Interviewer: The target is the SRA1/Sec31 domain-containing protein from Cellia, possibly just one domain of it: MSGENYRSPTKSHEPGWNDPPPKLTSKSSVTASGGSENTPSREEMFRQIQTVFDEYVQRSEEGRRATVQKRFNLMYQQWTDKKLPEVLEKLIYMLVTALQEQDVNRANAVHRTIVCDHGSVCVMWAPVLRHPIMELQQRGEETGNDDNSIVQPIQ

The starting minibinder is: RREEERRREEEERRRLKQIIKEPIYEFFIFIDEAFDSSGDDDDDDEDILKKLAMVLEFAYEVLGSLENAPPSAIIRAIKEFIALANRLKREFRR

Designer: All structures and outcomes here are computed predictions, untested by experiment.

Interviewer: The first round makes two swaps in the binder's first helix, K21R and F28N. K21 touches target C116, while F28 lies across target V115, G119, V123, A126 and P127. What happens?

Designer: The pair is predicted to improve binding, and both are kept. R21 still touches C116 and adds a salt bridge to target D117, while N28 reaches only V115 and P127. The new charge pairing may help, as may losing bulk, but this round cannot separate them.

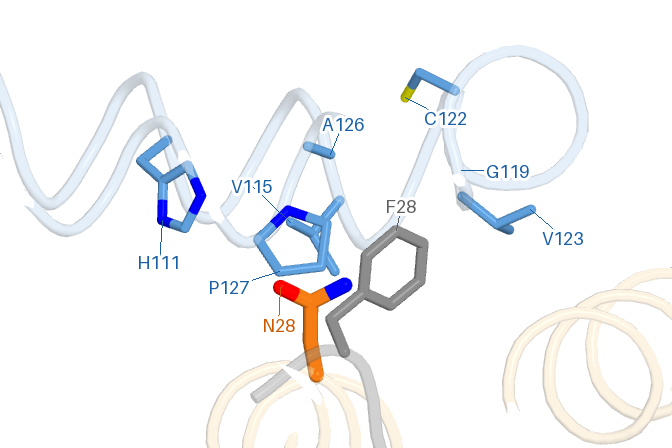
F28N near target V115, V123 and P127, with the old side chain gray, the new one orange and target residues blue. In every panel, a dashed line is a polar contact in that particular model; only those that persist from model to model count as bonds in the text.

Interviewer: Binder E22 forms a salt bridge with target R112. What does E22D do?

Designer: Predicted binding is essentially unchanged, so E22 stays. The shorter acid still reaches R112.

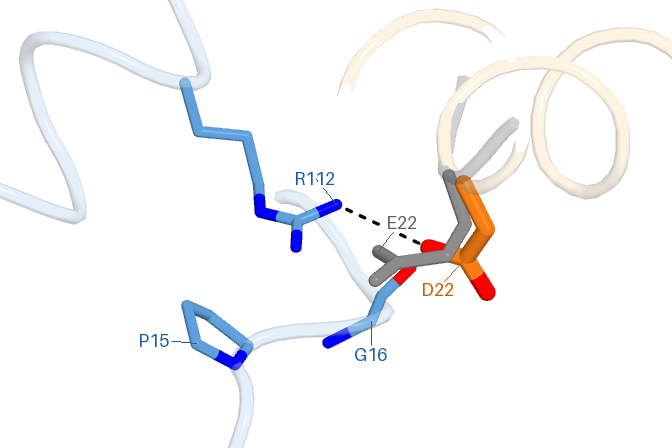
E22D with target P15, G16 and R112, the old binder overlaid on the new pose.

Interviewer: Further along that helix, D36 now only grazes target R64 and H131. How about D36M?

Designer: The predicted effect is positive, and M36 joins the best design so far. It rests against target R64, V68 and H131. A flexible, nonpolar side chain probably fills this patch better than a short acid.

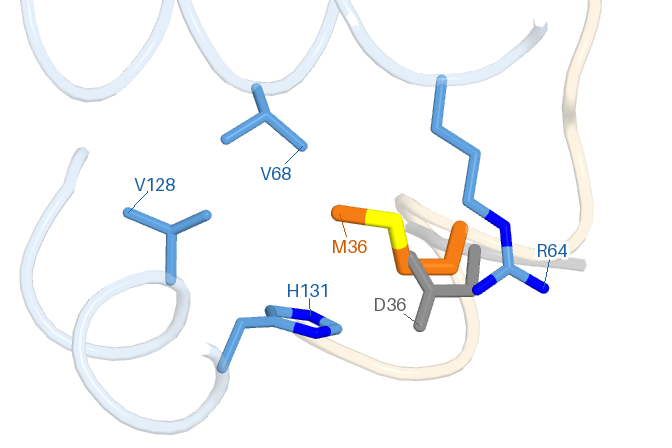
D36M among target R64, V68, V128 and H131.

Interviewer: Next come I29A and D32Q. I29 touches target R130. D32 sits against target P127, with a salt bridge to R130 and a hydrogen bond to H131.

Designer: Together they are predicted to impair binding and are dropped. A29 still touches R130, and Q32 hydrogen-bonds to R130 and H131, but the salt bridge is gone. The lost charge or alanine's smaller surface could be responsible.

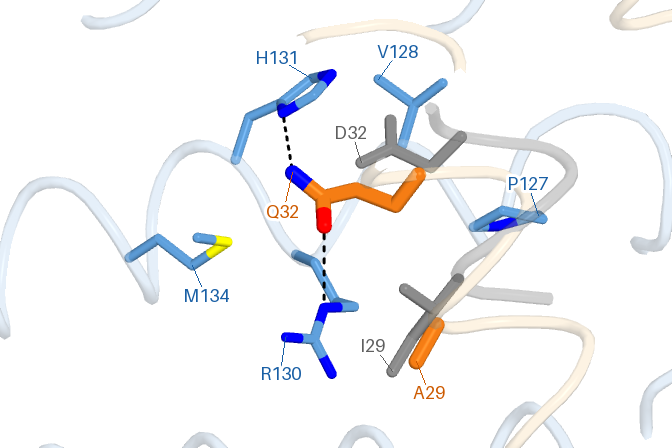
D32Q and I29A near target P127, R130 and H131.

Interviewer: And D32Q with E33T, where binder E33 just brushes target R130?

Designer: The predicted effect is strongly negative, so neither is kept. Q32 hydrogen-bonds to R130 but not H131, and T33 makes no lasting contact. Removing both acids beside an arginine plausibly costs electrostatic attraction, though D32Q is never tested alone.

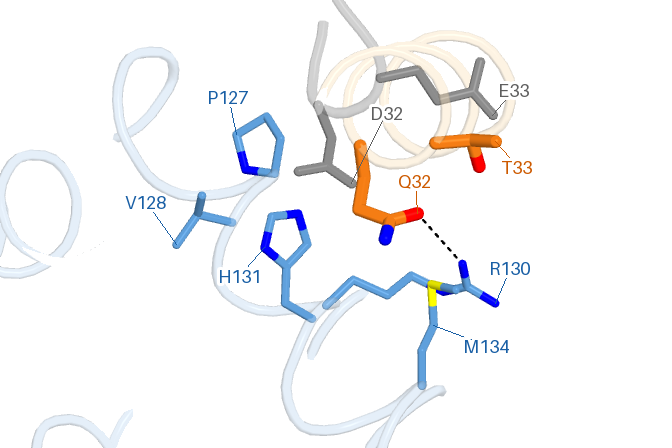
D32Q and E33T near target R130 and H131.

Interviewer: What about I29V, again beside target R130, with E61P in the second helix, where E61 has no regular target partner?

Designer: This combination is predicted to improve binding and carries forward. V29 still meets R130, P61 stays clear of the target, and binder F35 gains contact with target M124 and V128. The binder may settle differently, but neither swap can take the credit alone.

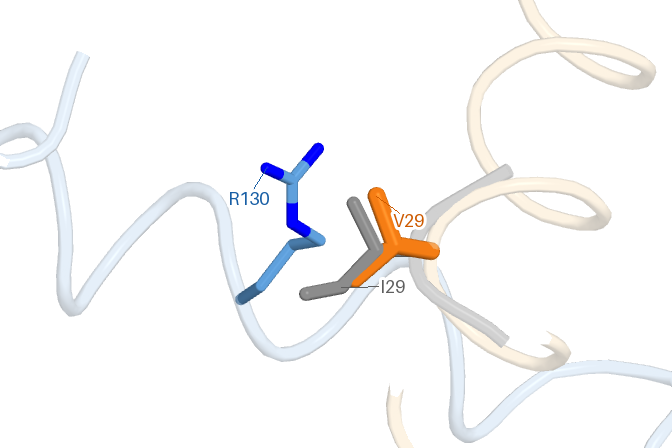
I29V beside target R130.

Interviewer: E22D returns on this updated design, with E22 still paired to target R112.

Designer: The predicted effect is neutral. D22 preserves the salt bridge, and E22 is retained.

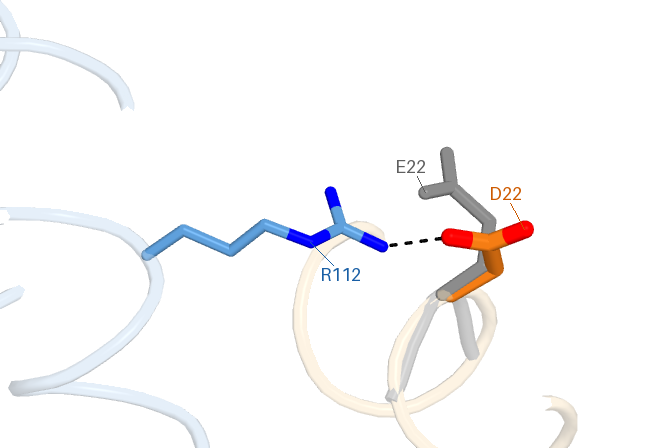
E22D beside target R112.

Interviewer: Binder N28 touches target V115 and P127. What does N28F do by itself?

Designer: It is predicted to impair binding severely, so N28 stays. The ring regains target G119, V123 and A126, and binder L56 picks up S120. However, binder F35 loses M124 and V128, and M36 loses the contact it now has with V128. The ring may act as a wedge, holding the rest of the helix off the target.

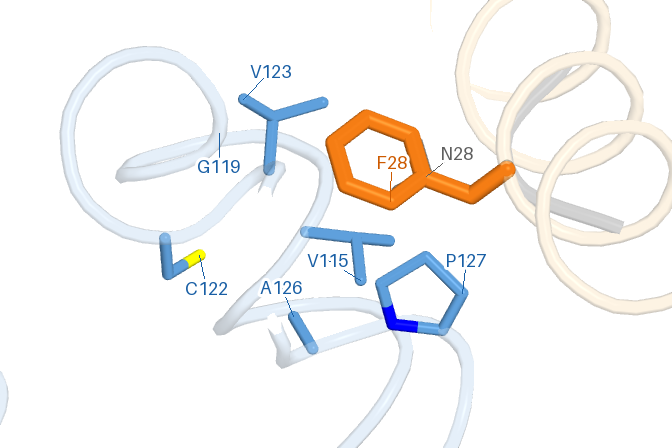
N28F near target V115, G119, V123, A126 and P127.

Interviewer: Binder Y25 lies against target R112 and V115. What follows from Y25E?

Designer: The predicted effect is negative, and tyrosine stays. E25 forms a salt bridge with R112, but it loses V115, and binder E22 loses its own bridge. The new acid seems merely to displace its neighbour while giving up nonpolar contact.

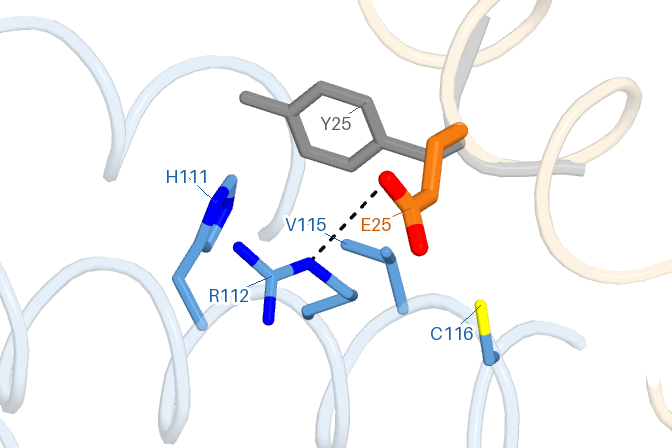
Y25E near target H111, R112, V115 and C116.

Interviewer: In the second helix, A53 touches target V123. How does A53I fare?

Designer: Predicted binding hardly moves, so it is not adopted. I53 reaches target M124 as well, suggesting there is room here but little to gain from filling it.

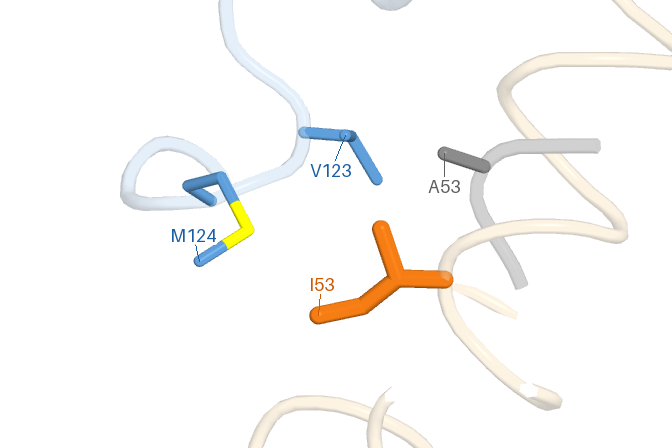
A53I beside target V123 and M124.

Interviewer: One turn along, binder L56 also touches V123. What about L56A?

Designer: That swap is predicted to improve binding and enters the best design so far. A56 meets target S120, binder L52 gains M124, and binder Y60 gains V123 while losing a hydrogen bond to the backbone of target V115. The smaller side chain probably lets the helix settle into a better fit.

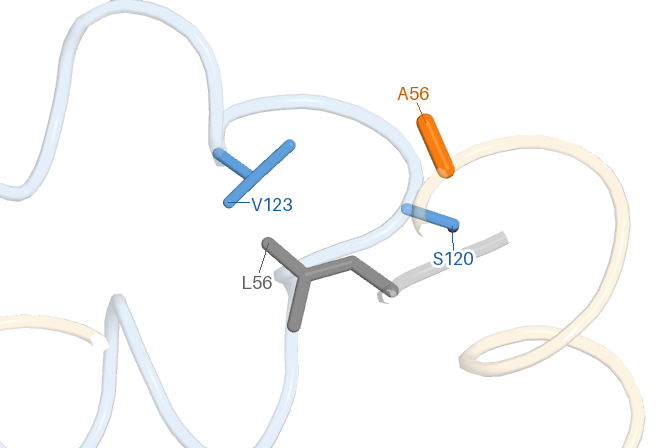
L56A near target S120 and V123, the old binder overlaid on the new pose.

Interviewer: Now K51E with Y60F. K51 has no consistent target contact, and Y60 covers target G119, S120 and V123.

Designer: The predicted effect is negative, and both are discarded. E51 finds no partner either, while F60 holds G119 and S120 but loses V123. That loss might matter, although the charge reversal could too.

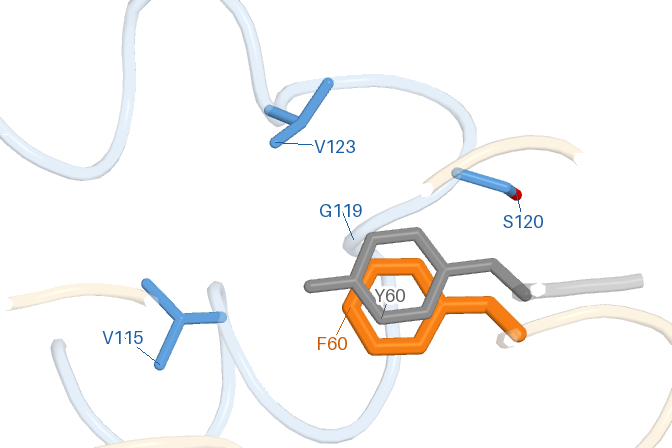
Y60F near target V115, G119, S120 and V123.

Interviewer: K89, in the binder's third helix, has no persistent contact with the target. What does K89Q do?

Designer: It is predicted to impair binding sharply, so K89 stays. Q89 makes no lasting contact either, but the interface shifts. Binder D45 loses salt bridges to target K70 and R71, and binder L49 loses M124. Meanwhile binder F35, A53 and A56 gain P127, M124 and V123, respectively. The contacts don't explain how this swap causes the shift.

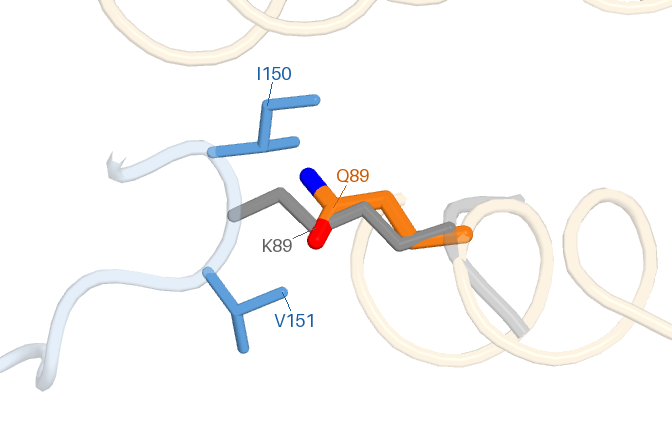
K89Q with target I150 and V151, the old binder overlaid on the new pose.

Interviewer: What about Y60F alone, with Y60 on target G119, S120 and V123?

Designer: The predicted effect is again negative, with V123 lost, so Y60 remains. Removing the hydroxyl is therefore enough, without K51E. Its hydrogen bond to V115 is already absent in the best design so far, so it may instead help position the ring.

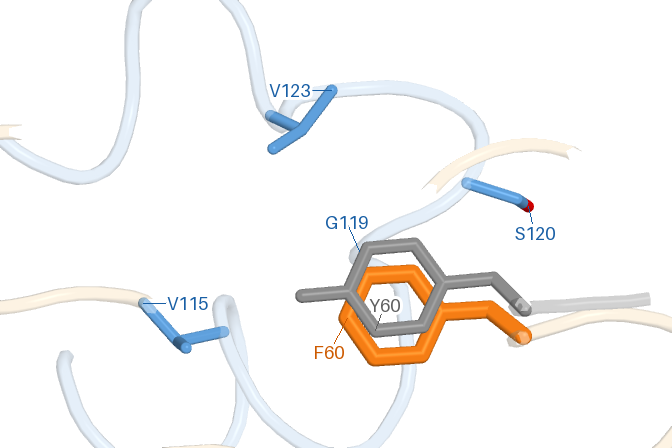
Y60F alone, near target V115, G119, S120 and V123.

Interviewer: Binder A73, in the third helix, sits apart from the target. And A73D?

Designer: It is predicted to impair binding and is left out. D73 reaches nothing on the target, yet binder Y25 loses V115. Aspartate suits helices less well than alanine and might disturb the fold, but the contacts give no direct explanation.

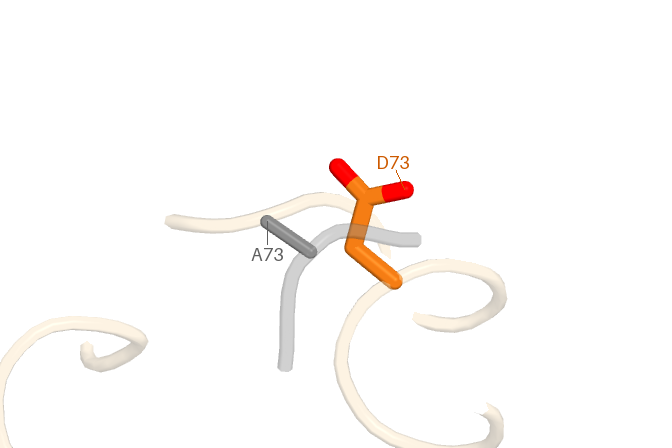
A73D, with no target residue close enough to draw.

Interviewer: E22D comes up on the current design, where E22 still bridges to target R112.

Designer: This time the predicted effect is negative, so E22 stays. D22 keeps the bridge and binder Y25 gains target H111, neither of which explains the decline. A swap that is neutral in one background need not be in another.

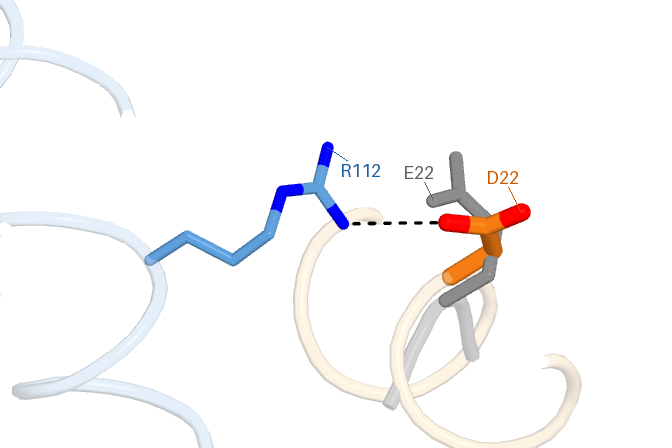
E22D and target R112 in this round's design.

Interviewer: Binder P61 now touches target S120. What does P61S change?

Designer: Predicted binding is about level, and P61 is retained. S61 only skims S120. Binder I24 gains target V115 and Y25 hydrogen-bonds to H111, while D45 loses its salt bridges and L49 loses M124. These changes may offset each other.

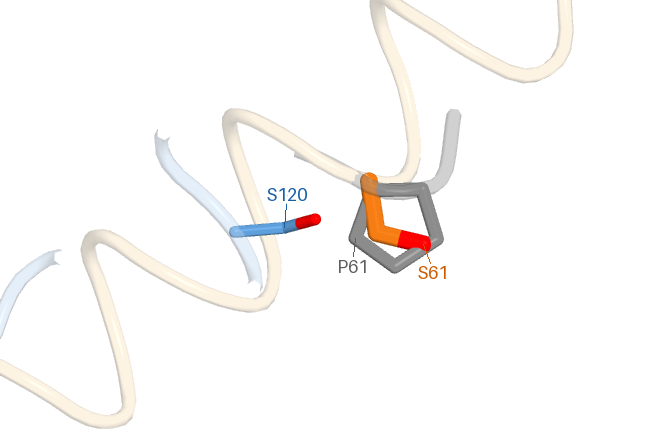
P61S beside target S120.

Interviewer: Binder D45, in the second helix, pairs with target K70 and R71. What about D45G?

Designer: It is predicted to impair binding, so D45 stays. Glycine makes no lasting target contact. The lost charge pairing is a likely cause, though P61S loses the same bridges with little net effect, so glycine's flexibility may contribute.

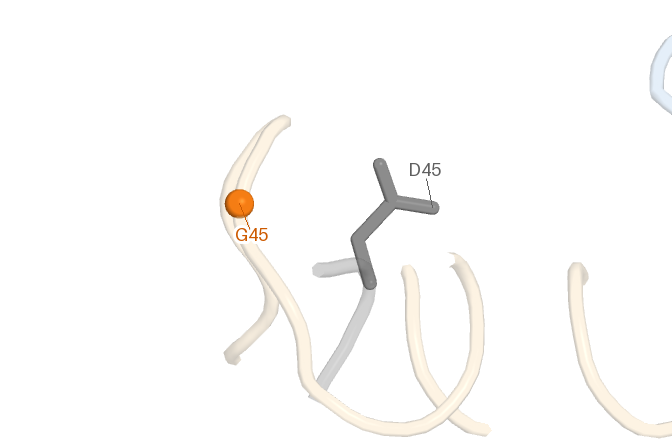
D45G, the old binder overlaid on the new pose, with no target residue close enough to draw.

Interviewer: Which design comes out best overall?

Designer: The one carrying K21R, F28N, I29V, D36M, L56A and E61P. It is predicted to bind far better than the start, with a confidently modelled interface. Its sequence is: RREEERRREEEERRRLKQIIREPIYEFNVFIDEAFMSSGDDDDDDEDILKKLAMVAEFAYPVLGSLENAPPSAIIRAIKEFIALANRLKREFRR

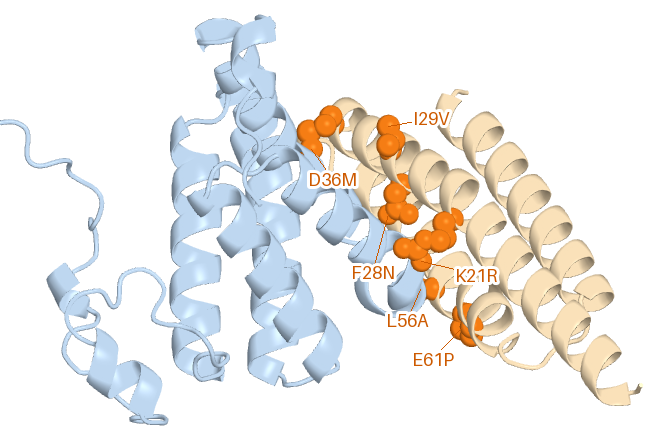
The final complex, with the target pale blue, the binder pale orange and side chains that differ from the start as orange spheres.

Interviewer: What does this target want from a binder?

Designer: The predictions favor two helices fitted over the target's surface from V115 to V128. On the binder, that means tyrosine at 25 against R112 and V115, tyrosine at 60 against G119, S120 and V123, and methionine at 36 by R64, V68 and H131. Binder F35, L49 and L52 surround target M124 in the model, though none is swapped. Modest side chains are favored between these contacts, with asparagine at 28 and alanine at 56.

Around that core, the modelled interface matches charges: binder R21 with target D117, E22 with R112, D32 with R130, and D42 and D45 with the basic patch at K70 and R71.

The predictions argue against bulk at binder positions 28 and 56, replacing either tyrosine as tried here, and stripping the acids around 32 or at 45. They also favor keeping binder A73 and K89, which matter despite lying outside the interface.